# Nanobody substitutions against a bacterial DUF2237 domain-containing protein

Target, the DUF2237 domain-containing protein: MDPRQERPERPERPERNVLGGELQPCGTDPMTGFHRDGSCRCGPEDIGLHAVCAVMTREFLDHQRAVGNDLETPRPEFGFPGLVPGDRWCVVALRWLQAHQAGAAAPVVLSCTSERALEFIPLEMLQQHRVDVPEDASSLEE

Starting nanobody binder, numbered sequentially along the chain: QVQLQESGGGLVQAGGSLRLSCAASGNTFSNKPMGWYRQAPGKEREFVAAILDDGFAGYADSVKGRFTISRDNAKNTVYLQMNSLKPEDTAVYYCASNSSGYWGQGTQVTVSS

Folding the sequences together gives this model.
Amino acid sequence: MDPRQERPERPERPERNVLGGELQPCGTDPMTGFHRDGSCRCGPEDIGLHAVCAVMTREFLDHQRAVGNDLETPRPEFGFPGLVPGDRWCVVALRWLQAHQAGAAAPVVLSCTSERALEFIPLEMLQQHRVDVPEDASSLEE
Amino acid sequence: QVQLQESGGGLVQAGGSLRLSCAASGNTFSNKPMGWYRQAPGKEREFVAAILDDGFAGYADSVKGRFTISRDNAKNTVYLQMNSLKPEDTAVYYCASNSSGYWGQGTQVTVSS
């Protein structure tokens, strides 16, 4: 084992979503997640807490570019594909909160958002921006 | 690719202050969230504070109002100003970045009464 390549610390149980359920995959096209496995699970190595499964919007992407966080230009050397509106991405929790305070929060998928997001973001705030379809979604059954 | 070096720990009396530093080297420092975590003996490592490249910061409830995280992107350095220190702040403090993927050696902070 390489001492500089810290093995992941293993919590006693799997990471849950912000609703207390099993954390669901966020997306694979583009392949997202701190571990690039489609999941917003953070684990002990994810210092930035890439916990929020967000749906990219023009407003969010523009805001992030304006504050110096360019999410659209690919960075292949870091495994970052560049994002477009509609992409699902595991966003750094503080970046999502920053955008929310500026009125530019991206929609979130709560079942795919890690409980670790709650370290910075109240659940009620995430709920205001959920895109999870309600169970009584008769308009979607057509 | 990013190497992190913590410093500034030491022994301090309750009510005192310390300023921790974390120098980053290697790839791009200015694009990445940086943070501080701490671990007391027999306890799990816990989040302390994090800061984005533009200075937007967040804090654990236990340190809000007492600790301030900051960064100097020109020097590739992140700081943790710790005021009003309490014995429960005694821990090894670790600087961290997503760019490194590693936990460093940390710096010991010991707060005595």

Every structure and binding outcome described here is a computational prediction, not a measurement.

## CDR2 and CDR3 at the target's helix and loop

The first step puts glutamine in place of Asp54 in the binder's CDR2. The aspartate forms a salt bridge with target Arg95 and a hydrogen bond with target Gln98, both on a helix. The substitution leaves predicted binding about as it is, so the starting design remains the incumbent, the best so far. Gln54 gives up both interactions and only grazes target Val67. The binder shifts, and its Asn98 loses a hydrogen bond to the backbone of target Ile47. The salt bridge at position 54 appears to be dispensable.

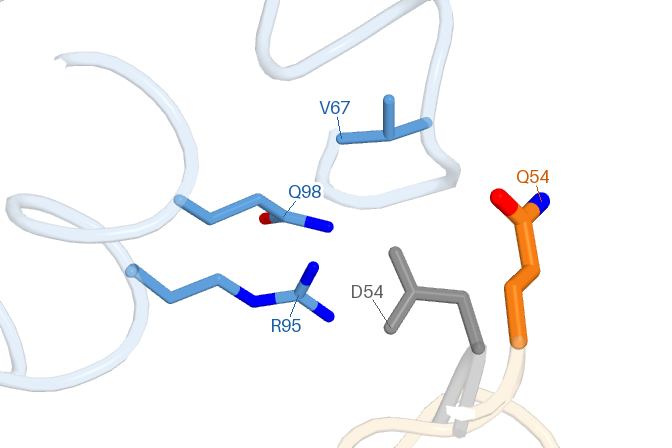
Glutamine in place of binder Asp54 near target Val67, Arg95 and Gln98, with the old side chain gray, the new one orange and the target's residues blue. Only one of the repeated predictions is pictured each time, with dashes for its possible hydrogen bonds; some don't hold up in repeat predictions, and the text doesn't count them.

Next comes aspartate in place of Asn98 in CDR3. The asparagine rests against target Ile47 and hydrogen-bonds to the loop backbone at Ile47 and Gly48. This helps predicted binding, and the variant becomes the incumbent. Asp98 keeps both backbone bonds but no longer packs against Ile47, and it brings a negative charge close to target Asp46. Like charges normally repel, so the contacts do not explain the gain.

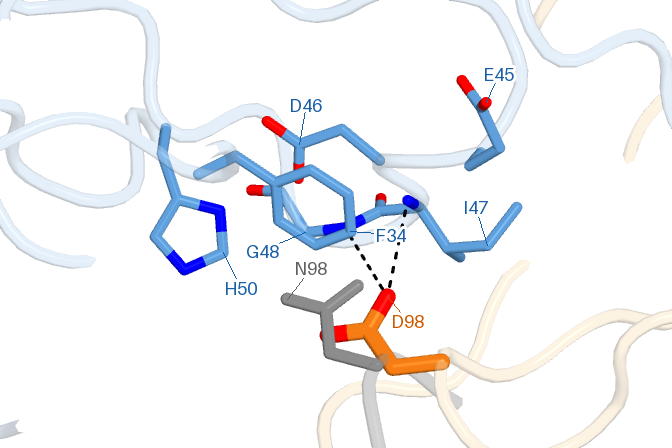
Aspartate in place of binder Asn98, with target Asp46, Ile47, Gly48 and nearby residues.

## CDR1 and the helix-facing side of CDR2

Isoleucine now goes in place of Phe29, a CDR1 residue with no lasting target contact. The predicted verdict is destabilizing for binding, and phenylalanine stays. Ile29 makes no lasting contact either, but the binder moves and its Asp98 loses the hydrogen bond to target Ile47. Any effect is probably indirect, perhaps through the shape of CDR1.

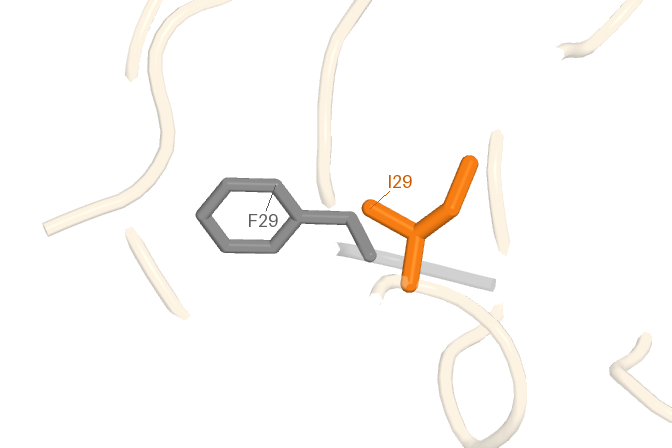
Isoleucine in place of binder Phe29, with no target residue near enough to show.

The next step tries asparagine in place of Asp54, the binder residue that engages target Arg95 and Gln98. The variant is expected to bind much like the incumbent and is not kept. Asn54 cannot form the salt bridge, but it holds on to Gln98 and adds a hydrogen bond to the backbone of target Val67. Binder Tyr37 and Asp98 each lose an interaction with target Ile47. A neutral amide seems to serve about as well as a charge here.

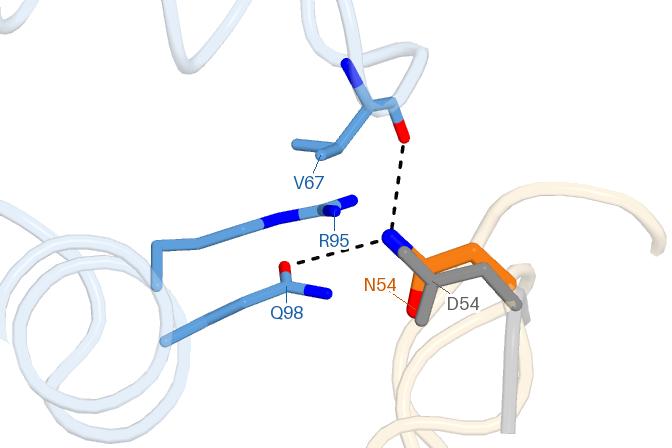
Asparagine in place of binder Asp54, with target Val67, Arg95 and Gln98.

Glycine in place of Asp54 removes the side chain that reaches target Arg95 and Gln98 altogether. Modelled binding stays about where it is, as does the incumbent. Gly54 has no persistent contact with the target, which suggests that the aspartate's bonds add little overall. Polar groups must shed water to pair up, and that cost can cancel much of the benefit.

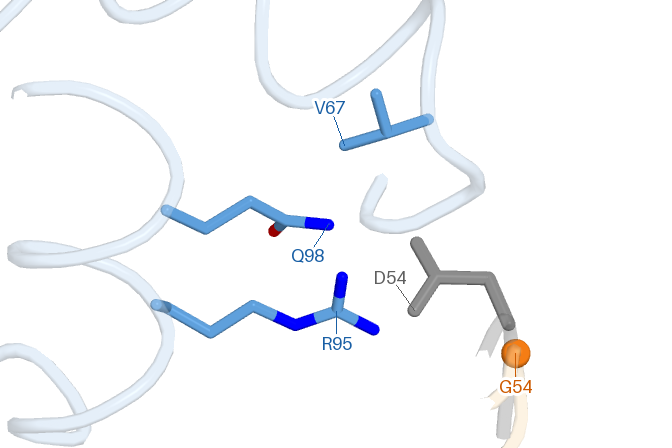
Glycine in place of binder Asp54, with target Val67, Arg95 and Gln98.

Back in CDR1, glutamine goes in place of Pro33, which has no consistent target contact. This helps predicted binding, so Gln33 joins Asp98 in the incumbent. The glutamine lightly touches target Ile47, Gly48, Val92 and Leu94, spanning a loop, a strand and a helix. The binder repositions, and its Asp98 loses both backbone hydrogen bonds while moving away from target Asp46. The gain may come from the longer side chain's reach, from relief of that charge repulsion, or from both.

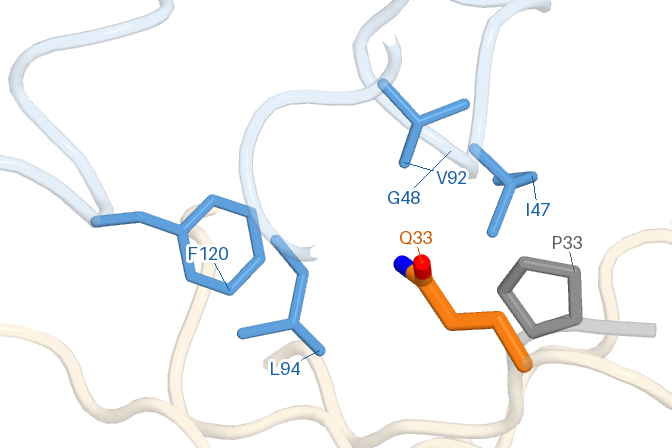
Glutamine in place of binder Pro33, with target Ile47, Gly48, Val92, Leu94 and Phe120.

## The hydrophobic face of CDR2 and its edge

Consider isoleucine in place of binder Phe56, whose ring lies across Leu94, Leu97, Gln98 and Gln101 of the target helix. The computed verdict is strongly destabilizing for binding, and the substitution is dropped. Ile56 packs only against Gln98, and binder Asp53 loses its salt bridge to target Arg95. Both side chains are hydrophobic, so shape is the likely difference: a broad, flat ring can cover successive helical turns that a short, branched chain cannot.

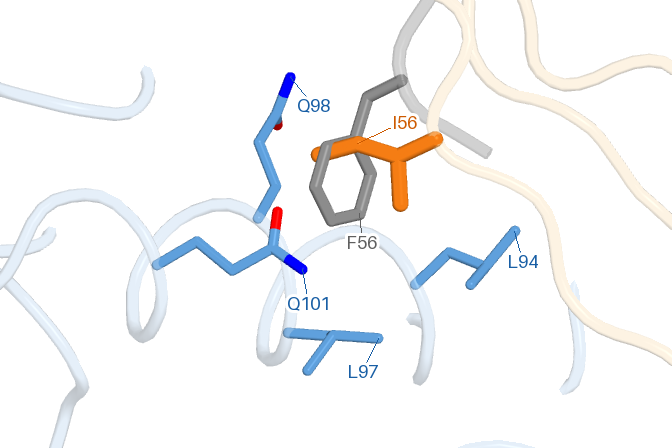
Isoleucine in place of binder Phe56, with target Leu94, Leu97, Gln98 and Gln101.

The following step puts tryptophan in place of Ala50, a small CDR2 residue nestled against target Phe120. This variant is predicted to bind far worse, so alanine stays. Trp50 reaches target Ile47 and Leu94 as well as Phe120, but the binder shifts, and its Ala96 and Trp103 lose their packing against Ile47. The large ring probably acts as a wedge, making its own contacts at the expense of others.

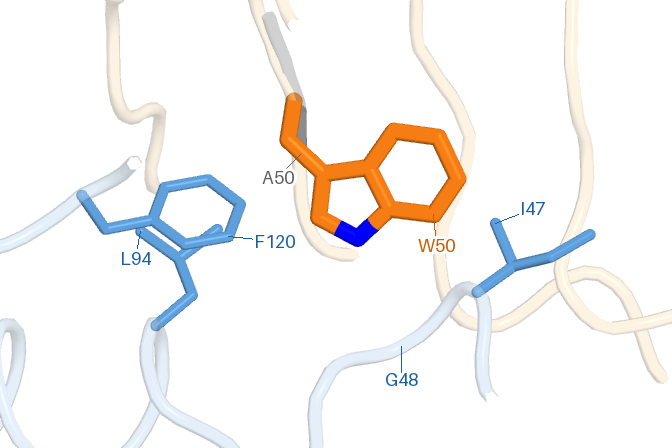
Tryptophan in place of binder Ala50, with target Ile47, Gly48, Leu94 and Phe120.

Farther along CDR2, serine goes in place of Tyr59, which only brushes target Glu119. This leaves expected binding essentially unchanged, and the incumbent stands. Ser59 has no regular target contact, while a shift in position brings binder Trp103 against target Arg7. The tyrosine seems peripheral, since losing its ring carries no clear cost.

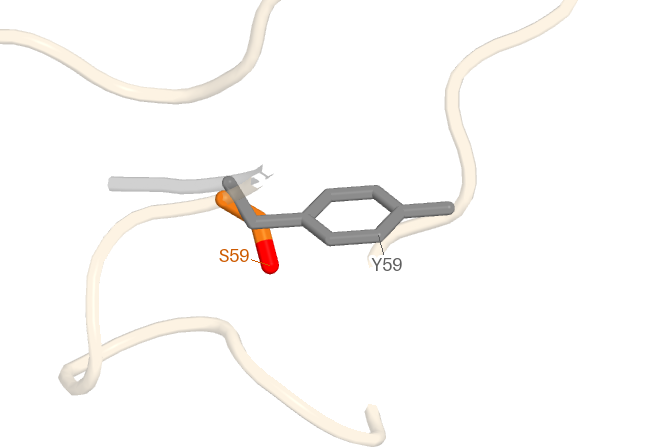
Serine in place of binder Tyr59, with no target residue near enough to show.

## CDR1 in and beside the interface

Now take alanine in place of binder Gln33, which lightly touches target Ile47, Gly48, Val92 and Leu94. It hurts predicted binding, so glutamine is retained. Ala33 makes no sustained contact, and the binder moves. Alanine, like glutamine, lacks proline's backbone constraint, so the earlier gain probably depends on the glutamine side chain and not simply on removing proline.

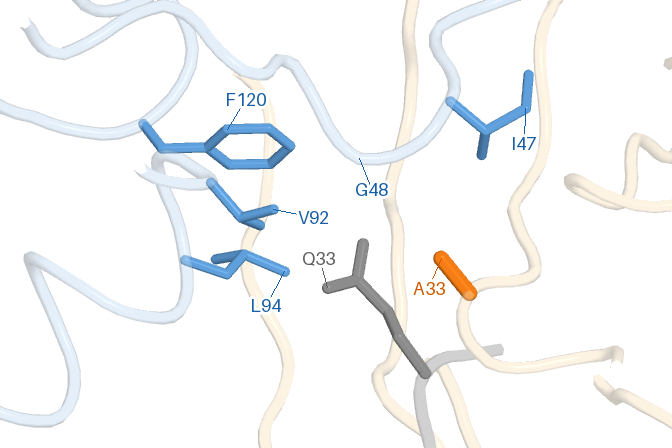
Alanine in place of binder Gln33, with target Ile47, Gly48, Val92, Leu94 and Phe120.

Isoleucine in place of Phe29 is tried again, now in a binder carrying Gln33. The phenylalanine still has no lasting target contact. The predicted verdict is stabilizing for binding, and Ile29 enters the incumbent. The isoleucine also stays clear of the target, so contacts offer no explanation. The two attempts differ only at position 33, which suggests that these CDR1 positions are coupled. A substitution can fare differently once its surroundings change.

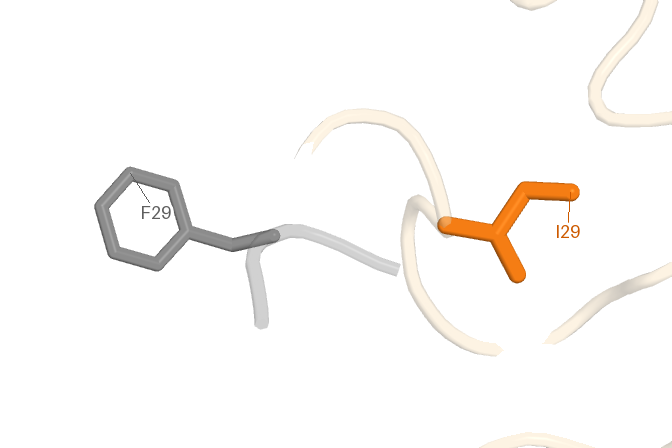
Isoleucine in place of binder Phe29, with the old binder overlaid on the new pose and no target residue near enough to show.

## Polar residues in CDR2 and CDR3

The next step puts tryptophan in place of binder Asp54, still paired with target Arg95 and Gln98. The variant is computed to bind far worse and is set aside. Trp54 trades those partners for packing against target Val67 and a hydrogen bond to its backbone. Binder Tyr37 regains target Ile47, but binder Ala50 loses target Phe120. Because glutamine, asparagine and glycine are tolerated here, bulk is a likelier cause than the missing salt bridge.

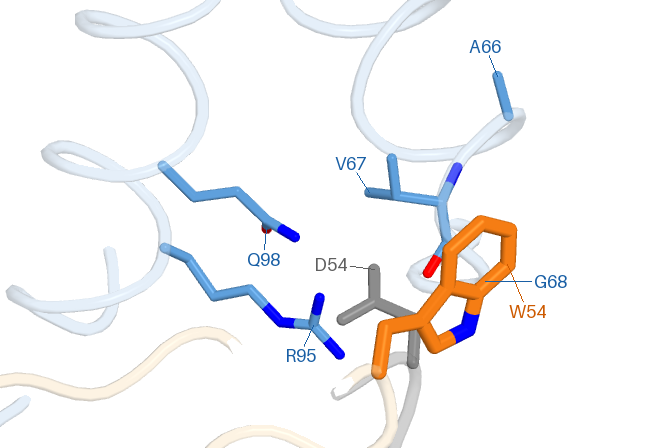
Tryptophan in place of binder Asp54, with target Val67, Arg95, Gln98 and nearby residues.

In CDR3, lysine goes in place of Ser97, which just grazes target Ile47. The substitution greatly weakens predicted binding, and serine stays. Lys97 makes the same faint contact, so the interface does not show why. A long, charged side chain may be hard to accommodate at the base of this short binder loop.

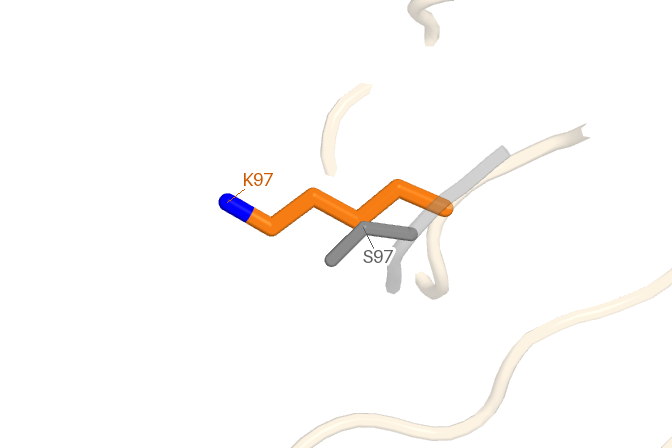
Lysine in place of binder Ser97, with no target residue near enough to show.

Turn to tyrosine in place of Asp53, the other CDR2 aspartate that forms a salt bridge with target Arg95. It hurts modelled binding badly and is not carried forward. Tyr53 hydrogen-bonds to Arg95 and to the backbone of target Gly68, but it has no charge to pair with the arginine. This salt bridge may matter more than the one at position 54. However, tyrosine also adds bulk, and this variant cannot separate the two effects.

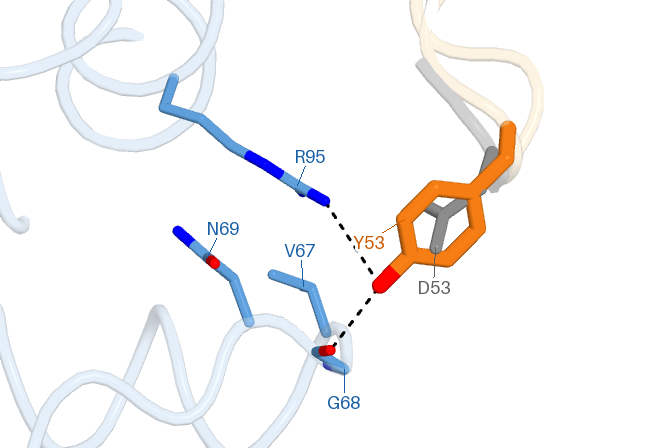
Tyrosine in place of binder Asp53, with target Val67, Gly68, Asn69 and Arg95.

## Around target Ile47, Gly48 and Leu94

Valine goes in place of binder Asp98, which by now only skims target Ile47 and Gly48. The predicted verdict is strongly destabilizing for binding, so aspartate stays. Val98 packs against both loop residues, while binder Ala96 loses its hold on Ile47. A branched, nonpolar side chain may disturb how CDR3 sits, and it offers no polar partner to the target's backbone.

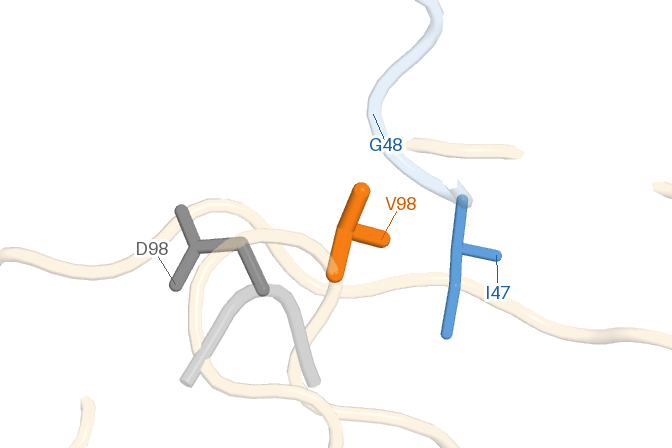
Valine in place of binder Asp98, with target Ile47 and Gly48.

Next is methionine in place of binder Gln33, which in this incumbent lightly touches target Ile47, Gly48 and Val92. The variant is expected to bind worse and is not adopted. Met33 packs against target Gly48 and Leu94, so it does not lack contact. Since methionine has similar reach and alanine also falls short, the position appears to favor glutamine's polar tip, although no specific hydrogen bond accounts for this.

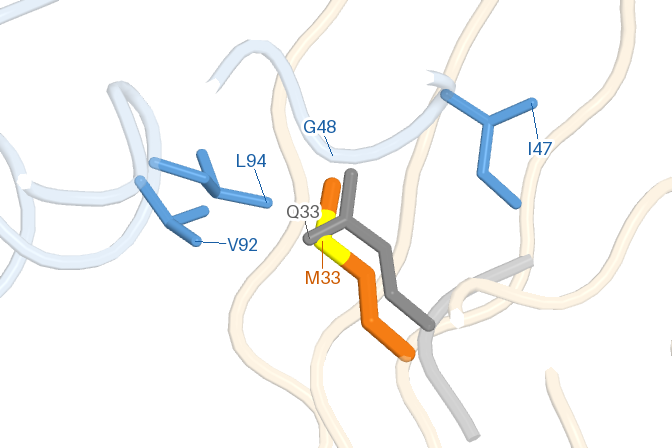
Methionine in place of binder Gln33, with target Ile47, Gly48, Val92 and Leu94.

Tryptophan in place of binder Asp98 changes the light contact with target Ile47 and Gly48 in another way. It sharply weakens predicted binding, and the incumbent is unchanged. Trp98 packs against target Ile47 and His50, and the binder shifts, bringing its Tyr37 onto Ile47. As with valine, more packing brings no benefit. Together, the variants suggest that position 98 prefers a small polar side chain, ideally an acidic one.

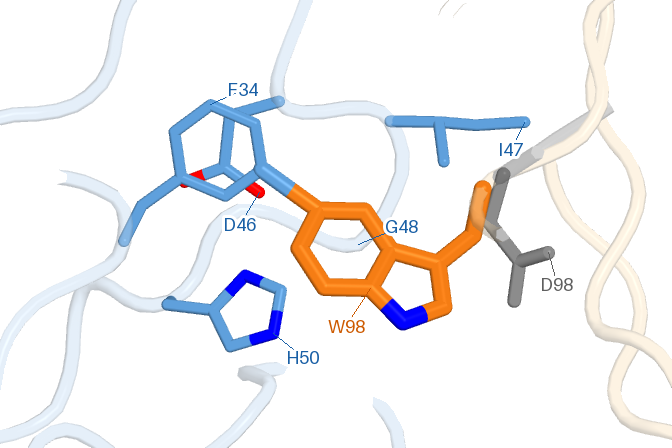
Tryptophan in place of binder Asp98, with target Ile47, His50 and nearby residues.

In CDR2, phenylalanine goes in place of Ile51, which makes only slight contact with target Leu94. It does considerable harm to computed binding, so isoleucine stays. Phe51 touches Leu94 just as faintly, but the binder moves and its Phe47 gains contact with target Leu49. This position usually points into a nanobody's core, so the ring may distort the support beneath CDR2.

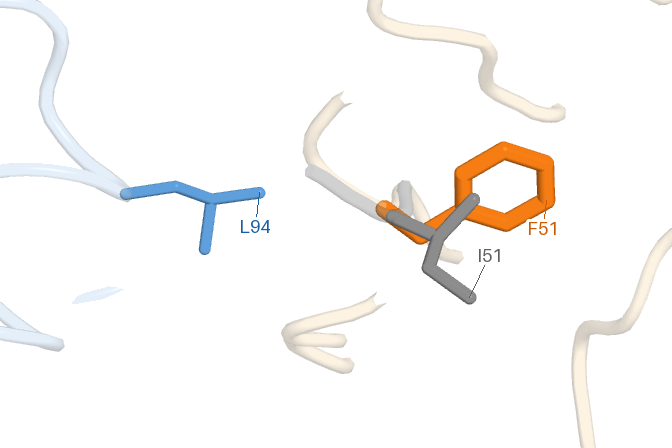
Phenylalanine in place of binder Ile51, with target Leu94.

## The resulting interface

The best design overall carries isoleucine in place of Phe29, glutamine in place of Pro33 and aspartate in place of Asn98. It is predicted to bind far better than the starting nanobody, and its interface is modelled with confidence.

Final binder: QVQLQESGGGLVQAGGSLRLSCAASGNTISNKQMGWYRQAPGKEREFVAAILDDGFAGYADSVKGRFTISRDNAKNTVYLQMNSLKPEDTAVYYCASDSSGYWGQGTQVTVSS

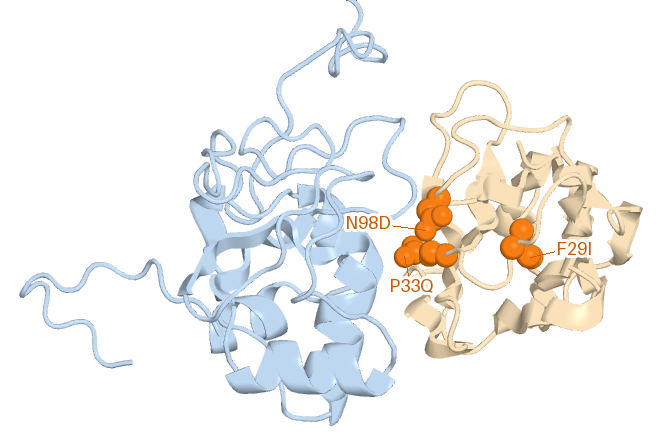
The whole final complex, with the target pale blue, the binder pale orange and the side chains that differ from the start as orange spheres.

The predictions favor a binder that covers the target helix running from Leu94 to Gln101. Binder Phe56 supplies a broad aromatic face, Leu52 packs against target Leu94 and Arg95, and Asp53 offers a compact negative partner for Arg95. Binder Asp54 also engages that helix, but can give way to glycine or an amide.

Elsewhere, binder Ala96 and Trp103 pack against target Ile47, while binder Phe47 and the small Ala50 meet target Phe120. Binder Phe47 also contacts target Glu119, and binder Glu44 lies against target Arg10, though these framework residues are untested. Near the target's Ile47 and Gly48, the models prefer polar side chains, with glutamine at binder position 33 and aspartate at 98. They favor isoleucine at 29 only alongside Gln33.

The predictions argue against large aromatics at binder positions 50, 51, 53, 54 and 98, lysine at 97, valine at 98, alanine or methionine at 33, and trading the ring at 56 for isoleucine. On this target, they favor preserving the existing hydrophobic fit and surrounding it with modestly sized polar residues.